# Antibody Fv substitutions against a DUF1499 domain-containing protein

The target was a bacterial DUF1499 domain-containing protein.

Target sequence: MTRELPPCRFWPNCVSSRSDAAARQRIEPFALSGDPVAAFARLKALVKELPRTEIVTSSEDYLHAVCRTPRNFADDVEFRLHPEEGVIHVRSASRFGIGDIGVNRERVEAIRRRLQAT

Starting Fv, numbered sequentially along each chain: VH: QVQLVQSGAEVKKPGASVKVSCKASGYTFTYYPIHWVRQAPGQGLEWMGYIFANFGFTKYNEKFKGKATMTSDTSASTAYMELSSLRSDDTAVYYCARILSQRDGAFAYWGQGTTVTVSS VL: DIVMTQSPSTLSASVGDRVTITCKASQSIEEYLAWYQQKPGKAPKLLISDADTLQSGVPSRFSGSGSGTEFTLTISSLQPDDFATYFCQQDRLQSYTFGQGTKLEIK

The predicted pose of the binder on its target:
Amino acid sequence: MTRELPPCRFWPNCVSSRSDAAARQRIEPFALSGDPVAAFARLKALVKELPRTEIVTSSEDYLHAVCRTPRNFADDVEFRLHPEEGVIHVRSASRFGIGDIGVNRERVEAIRRRLQAT
Amino acid sequence: QVQLVQSGAEVKKPGASVKVSCKASGYTFTYYPIHWVRQAPGQGLEWMGYIFANFGFTKYNEKFKGKATMTSDTSASTAYMELSSLRSDDTAVYYCARILSQRDGAFAYWGQGTTVTVSS
Amino acid sequence: DIVMTQSPSTLSASVGDRVTITCKASQSIEEYLAWYQQKPGKAPKLLISDADTLQSGVPSRFSGSGSGTEFTLTISSLQPDDFATYFCQQDRLQSYTFGQGTKLEIK
């Protein structure tokens, strides 16, 4: 069974690469380059080194981290490897809809830029 | 401990409007949207829409656009739904509801319902 | 919008019976389906979320299963308190929809 990351639902401080994400929540998945397993491993290593970031769950196809803003708002960042689609799907959401608007989008795009630079 | 308490029953004539309230307690009102659900006599449940007060977001079921207007008063932890240009087929019980959690969207918390009767 | 279709519309059963109610979605809703019980004059009560997650305080004779487009609610041994109307509901997308309901009546 192929699992998808959960949708953002009503939460404006949430971005998702799901194809059914609302325009204000939509973000592009990470395109895979080369071996999917190796690409996902590079993503995991990068995320582990982010400031104020704690890995909660890590498996062959899934990564969940908690990232805290300087004001100590917790954001849940999740990735799932979809080699059949040639992408890594992403979801980044503030807990309870609380936190600065745009932080989740900025975080995901910063990660994308760092991955592309490697 | 989450509670949603609705305003009392209303009897209205066709053409009037009605405003139903839903006062929330036991959680931070701005953390979750308030949904509205209609049940006409002898009928099933029908989702009408929601208001997410923190950001002023609303979403309406297309069927109720122009009929229902959802607003809130954050300082009173209260959501409102106004029905305009009432007709006899607007006679129903109207519920407010809140989802269980950020990740589980099932309606775990319901108001007691507000009966709106439209008759001439 | 996603259409939710329940069957049967009415079900007659006796205390002690095993009953099954089916809910079909017009397109995949993954596991994002809830089941509610409603008694006359009362608000609906959430029984099961995410297709198979039993809510606190709900008797273990209730169970849910399914994913994608087909889902079932099962009551393993019907009790007098279980005669009510049951609704399924999809909660995957921002526009929620309910099934039309199944009235469970005493035979």
């Amino acid at each position: 069974m192929t699992r998808e990351l959960p949708p953002c639902r009503f939460w404006p401080n949430c971005v998702s690469s799901r194809s059914d994400a609302a325009a204000r929540q939509r973000i592009e998945p990470f395109a895979l380059s080369g071996d999917p397993v190796a690409a996902f491993a590079r993503l995991k290593a990068l995320v582990k080194e982010l400031p104020r970031t704690e890995i909660v769950t890590s498996s062959e196809d899934y990564l969940h981290a908690v990232c805290r803003t300087p004001r100590n708002f917790a954001d849940d960042v999740e990735f799932r490897l979809h080699p059949e689609e040639g992408v890594i799907h992403v979801r980044s959401a503030s807990r309870f809809g609380i936190g600065d608007i745009g932080v989740n989008r900025e975080r995901v795009e910063a990660i994308r830029r760092r991955l592309q630079a490697t | 401990q989450v509670q949603l308490v609705q305003s009392g029953a209303e009897v209205k004539k066709p053409g009037a409007s009605v405003k139903v309230s839903c006062k929330a307690s036991g959680y931070t009102f701005t953390y979750y949207p308030i949904h509205w659900v209609r049940q006409a006599p002898g009928q099933g449940l029908e989702w009408m829409g929601y208001i997410f007060a923190n950001f002023g977001f609303t979403k309406y079921n297309e069927k109720f656009k122009g009929k229902a207007t959802m607003t809130s008063d954050t300082s009173a932890s209260t959501a409102y739904m106004e029905l305009s240009s009432l007709r006899s087929d607007d006679t129903a019980v109207y519920y407010c509801a809140r989802i269980l959690s950020q990740r589980d969207g099932a309606f775990a918390y319901w108001g007691q319902g507000t009966t709106v009767t439209v008759s001439s | 919008d996603i259409v939710m279709t329940q069957s049967p519309s009415t079900l007659s059963a006796s205390v002690g019976d095993r009953v099954t109610i089916t809910c079909k979605a017009s397109q995949s809703i993954e596991e994002y389906l809830a089941w509610y019980q409603q008694k006359p004059g009362k608000a609906p009560k959430l029984l099961i979320s995410d297709a198979d997650t039993l809510q606190s305080g709900v008797p273990s004779r209730f169970s849910g299963s399914g994913s994608g487009t087909e889902f079932t609610l099962t009551i393993s041994s019907l009790q007098p308190d279980d005669f009510a109307t049951y609704f399924c509901q999809q909660d995957r997308l921002q526009s929620y929809t309910f099934g039309q309901g199944t009235k469970l009546e005493i035979k």

All structures and effects on binding were computed rather than measured.

## Heavy glutamine 102 to phenylalanine and arginine 103 to tyrosine; light glutamate 30 and glutamine 94 to aspartate

Predicted affinity fell with these substitutions in CDR-H3, L1 and L3. Neither design could be placed reliably on the target, so contacts offered no explanation. The starting Fv remained the parent.

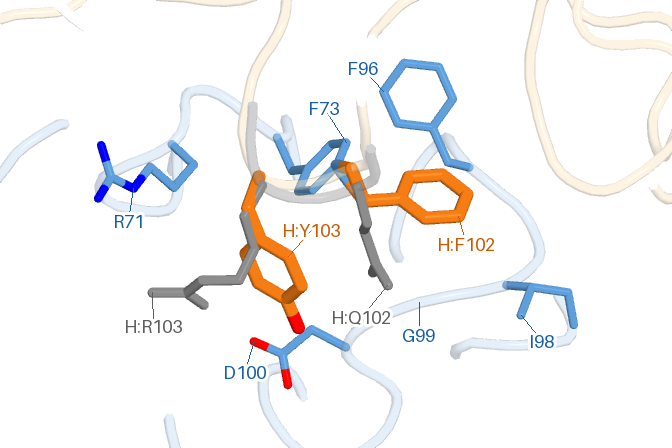
Heavy Phe102 and Tyr103 (orange) and the superposed old side chains (gray), with target Phe73, Phe96 and Ile98 (blue). Throughout, dashed lines are the polar contacts of just the one model drawn; the text follows the consensus of the predictions, so the two can differ.

## Heavy tyrosine 31 to asparagine and glycine 105 to alanine; light arginine 92 to tyrosine and tyrosine 96 to methionine

The predicted effect was positive, and this variant became the parent. A defined pose emerged, with heavy Ala105 (CDR-H3) and light Met96 (CDR-L3) against target Phe10. The backbone of heavy Asn31 (CDR-H1) hydrogen-bonded to target Trp11, while light Tyr92 (CDR-L3) met target Pro7 and Arg9. No single substitution could be credited.

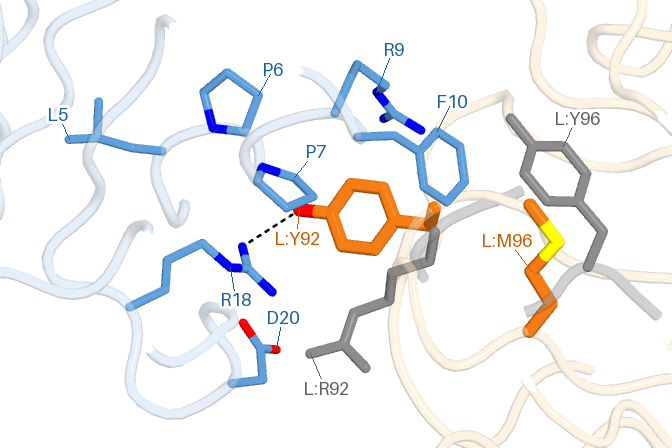
The substitutions to light Tyr92 and Met96, with target Pro7, Arg9 and Phe10.

## Light tyrosine 92 to arginine

Restoring arginine raised predicted affinity and was carried forward. Light Arg92 lost the packing against target Pro7 but kept its backbone hydrogen bond to Arg9 and formed a salt bridge with Asp20, which may have outweighed repulsion from nearby target Arg18. The preceding gain therefore appeared to come from among the other three substitutions.

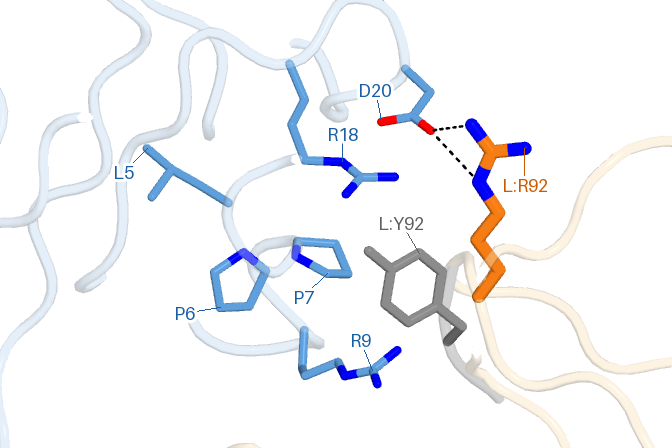
Light tyrosine 92 to arginine, with target Pro7, Arg18 and Asp20.

## Light glutamine 94 to threonine

Threonine at this CDR-L3 position was expected to hurt and was not retained. It lay against target Arg9 and Phe10 but lost glutamine's hydrogen bond to the Arg9 backbone, probably because it was too short to reach.

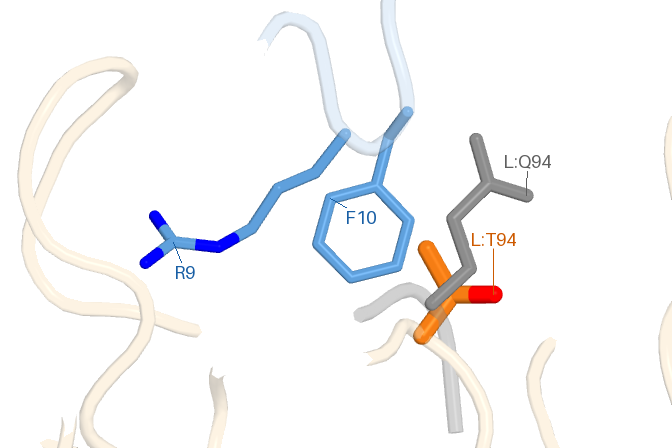
Light glutamine 94 to threonine, overlaid in the variant's pose, with target Arg9 and Phe10.

## Heavy phenylalanine 52 to arginine

Predicted affinity fell sharply with arginine in CDR-H2, and the parent was kept. Phenylalanine had rested against target Phe10 and Trp11, whereas the variant had no dependable pose. A flexible, charged side chain probably suited this aromatic patch poorly.

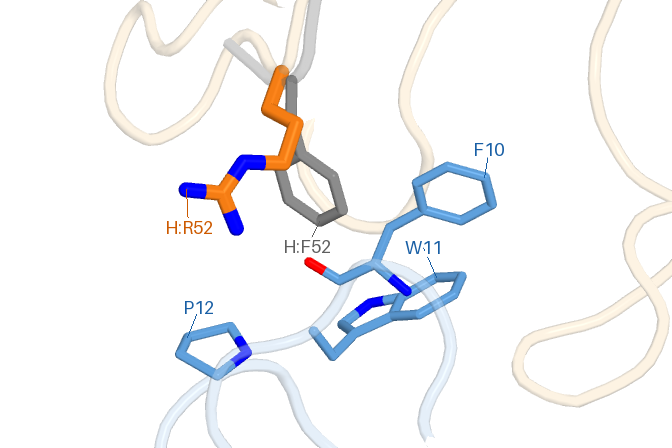
Heavy phenylalanine 52 to arginine on the parent's pose, with target Phe10, Trp11 and Pro12.

## Heavy arginine 103 to glycine

Glycine in CDR-H3 had a strongly negative predicted effect and was discarded. Arginine had formed salt bridges with target Asp76 and Glu78, despite nearby Arg91. Losing those pairs, and perhaps loosening the loop, could explain why the pose became uncertain.

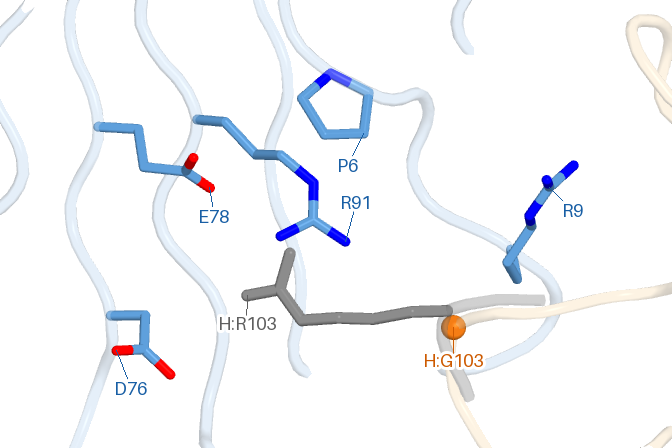
Heavy arginine 103 to glycine on the parent's pose, with target Asp76, Glu78 and Arg91.

## Light tyrosine 32 to alanine

This CDR-L1 truncation was expected to hurt greatly and was dropped. The tyrosine had packed against target Pro7, and no reliable pose remained without it. Aromatic rings pair well with proline, and a methyl group presumably could not cover the same surface.

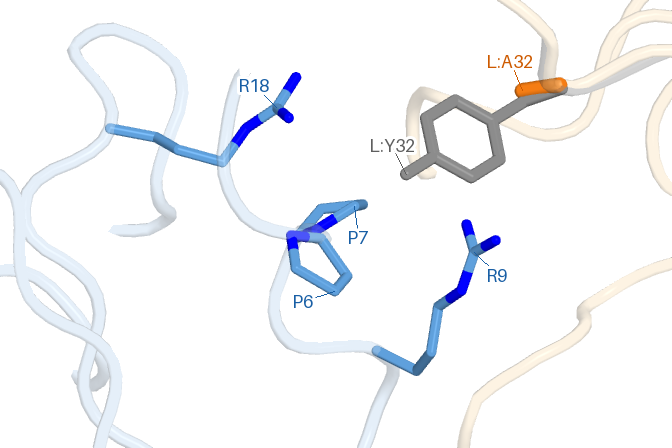
Light tyrosine 32 to alanine on the parent's pose, with target Pro6, Pro7 and Arg9.

## Light glutamate 30 to valine

Valine in CDR-L1 lowered predicted affinity steeply, leaving the parent unchanged. Glutamate had formed a salt bridge with target Arg18 while lying near the acidic Glu4 and Asp20. The variant's placement was uncertain, suggesting that the bridge mattered more than relief of that repulsion.

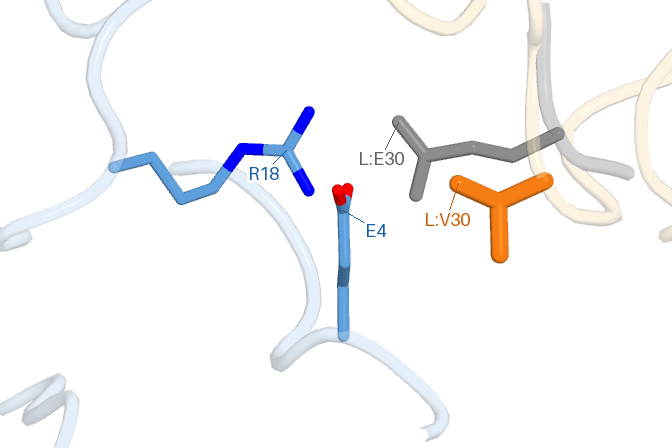
Light glutamate 30 to valine, with target Glu4 and Arg18.

## Heavy tyrosine 32 to leucine and phenylalanine 55 to tyrosine; light glutamate 30 to aspartate and arginine 92 to histidine

The combined predicted effect was negative, and none was kept. Heavy Tyr55 (CDR-H2) added hydrogen bonds to target Asn13 and the backbone from Gly97 to Gly99. Heavy Leu32 (CDR-H1) still touched target Trp11, and light Asp30 still paired with target Arg18. However, light His92 gave up the salt bridge to target Asp20, and heavy Phe52 lost contact with target Phe10. Such losses may have outweighed the new bonds, although no substitution was isolated.

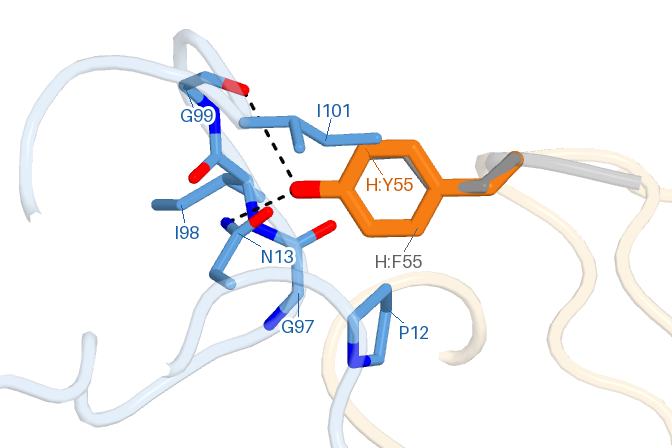
Heavy phenylalanine 55 to tyrosine, overlaid in the variant's pose, with target Asn13, Gly97, Ile98 and Gly99.

## Heavy asparagine 54 to histidine and glutamine 102 to leucine; light glutamate 31 to arginine and arginine 92 to asparagine

Predicted affinity dropped far below that of the parent, which was retained. Heavy Asn54 (CDR-H2) had contacted target Ile98, heavy Gln102 had engaged target Trp11 and Gly97, and light Arg92 had paired with target Asp20. Light Glu31 (CDR-L1) had lacked a steady partner. With several changes and no trustworthy pose, the loss could not be apportioned.

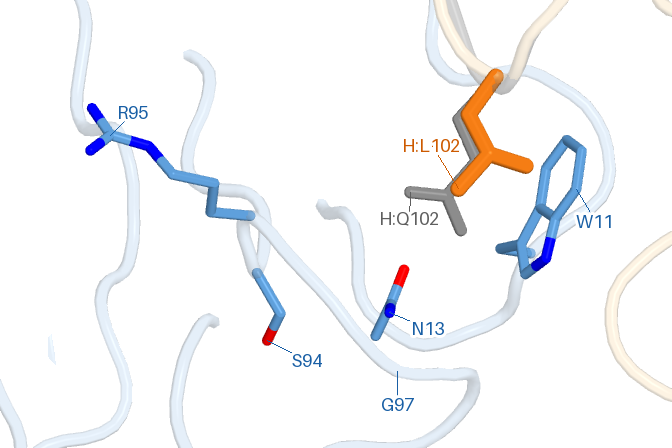
Heavy glutamine 102 to leucine in the combined variant, on the parent's pose, with target Trp11 and Gly97.

## Heavy glutamine 102 to leucine

Leucine alone was also expected to hurt severely and was rejected. This CDR-H3 glutamine had packed against target Trp11 and hydrogen-bonded to the Gly97 backbone. Leucine offered similar bulk without the amide, so the loss of a defined pose suggested that the polar contact mattered. This substitution could have sufficed for the preceding decline.

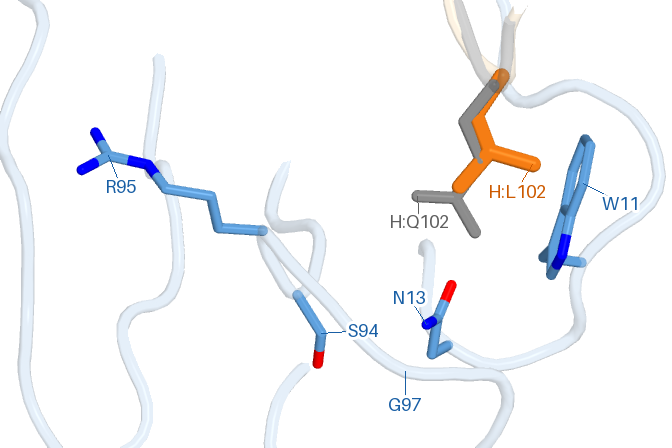
Heavy glutamine 102 to leucine on the parent's pose, with target Trp11, Ser94 and Gly97.

## Heavy tyrosine 32 to phenylalanine, tyrosine 50 to glycine and phenylalanine 57 to tyrosine; light aspartate 91 to glutamate

Together these had a large negative predicted effect and were set aside. Heavy Tyr32 had touched target Trp11. In CDR-H2, heavy Tyr50 had met target Phe10, and heavy Phe57 had met target Pro12 and Arg24. Light Asp91 (CDR-L3) had formed a salt bridge with target Arg9. Removing the Tyr50 ring or disturbing that bridge were plausible causes, but the variant's uncertain pose could not distinguish them.

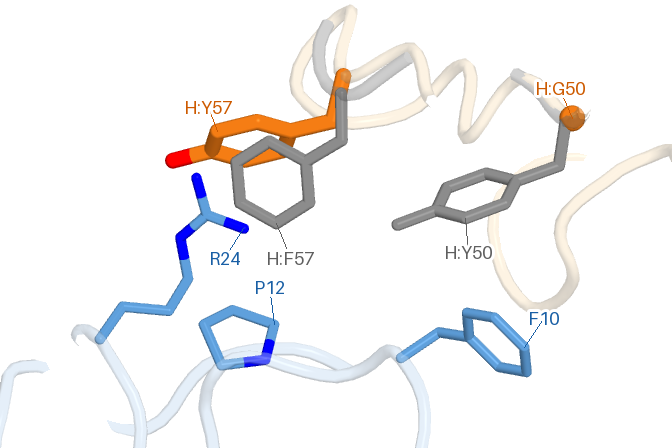
The substitutions to heavy Tyr57 and Gly50 on the parent's pose, with target Phe10, Pro12 and Arg24.

## Heavy phenylalanine 57 to glutamate

Predicted affinity rose with glutamate in CDR-H2, and this variant became the parent. The side chain still packed against target Pro12 but now formed a salt bridge with Arg24, which the ring had merely touched. Charge complementarity probably helped, although contacts also shifted elsewhere, with heavy Asn31 and Tyr32 reaching target Phe96.

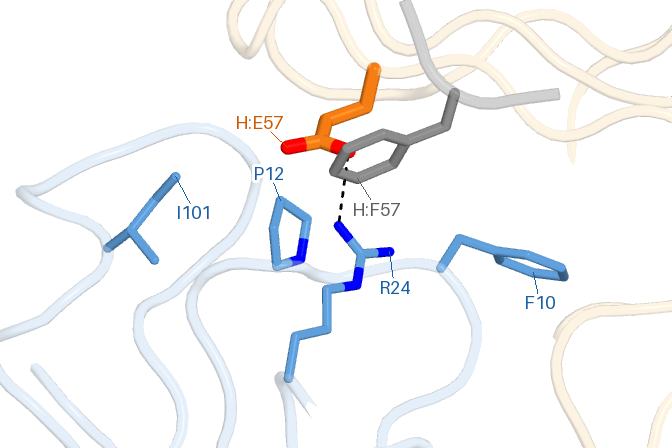
Heavy phenylalanine 57 to glutamate, with target Pro12 and Arg24.

## Light glutamate 30 to tryptophan

Tryptophan was expected to hurt substantially and was not adopted. Like valine, it removed the CDR-L1 charge that paired with target Arg18 and left the pose unresolved. Similar results from such different side chains pointed to the missing carboxylate, though bulk may have contributed.

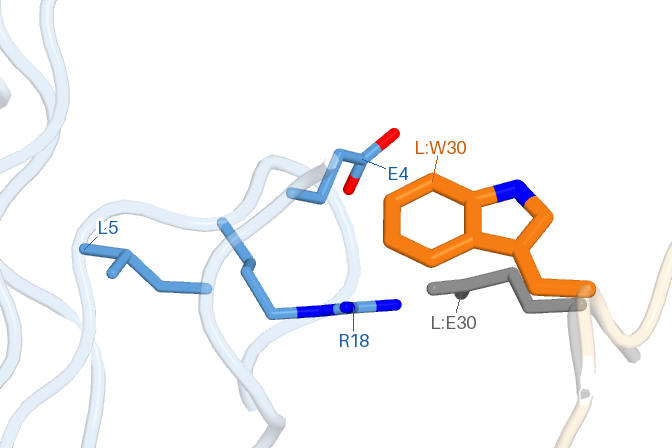
Light glutamate 30 to tryptophan on the parent's pose, with target Glu4, Leu5 and Arg18.

## Heavy tyrosine 32 to phenylalanine

Predicted affinity was essentially unchanged by phenylalanine, and the parent kept its CDR-H1 tyrosine. Both rings lay against target Trp11 and Phe96, so the hydroxyl appeared dispensable.

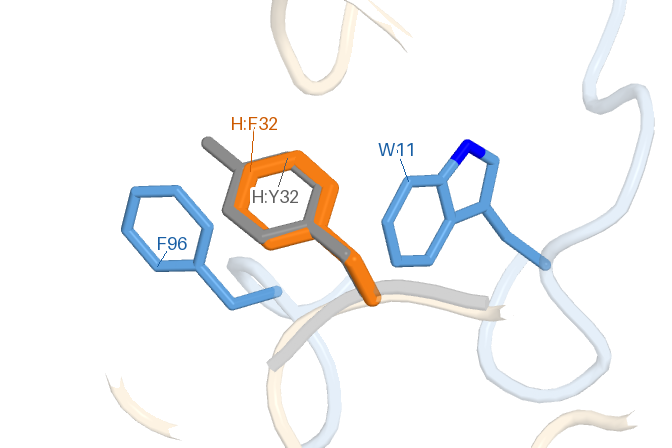
Heavy tyrosine 32 to phenylalanine, with target Trp11 and Phe96.

## Retained substitutions and target preferences

The best design carried heavy tyrosine 31 to asparagine, phenylalanine 57 to glutamate and glycine 105 to alanine, plus light tyrosine 96 to methionine. Its predicted affinity was far above that of the starting Fv, and its interface was modelled with moderate confidence.

Final Fv: VH: QVQLVQSGAEVKKPGASVKVSCKASGYTFTNYPIHWVRQAPGQGLEWMGYIFANFGETKYNEKFKGKATMTSDTSASTAYMELSSLRSDDTAVYYCARILSQRDAAFAYWGQGTTVTVSS VL: DIVMTQSPSTLSASVGDRVTITCKASQSIEEYLAWYQQKPGKAPKLLISDADTLQSGVPSRFSGSGSGTEFTLTISSLQPDDFATYFCQQDRLQSMTFGQGTKLEIK

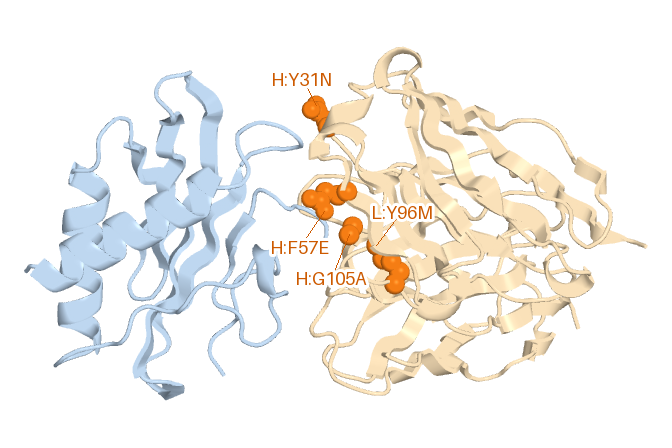
The final complex, with the target pale blue, the binder pale orange and side chains differing from the start as orange spheres.

The predictions favored aromatic and nonpolar packing around target Phe10, Trp11 and Pro12, supplied by residues including heavy Tyr32, Tyr50, Phe52, Phe55 and Ala105 and light Met96. They also favored a ring at light 32 against target Pro7, and glutamines at heavy 102 and light 94 that could hydrogen-bond to the target backbone.

Around this core, the preferred charges were heavy Glu57 for target Arg24, heavy Arg103 for target Glu78, light Glu30 for target Arg18 and light Arg92 for target Asp20. Light Asp91 paired with target Arg9 but was never varied alone. The predictions argued against removing the preferred charges, shrinking light Tyr32, placing arginine against the aromatic patch, or exchanging the glutamines for shorter or nonpolar side chains.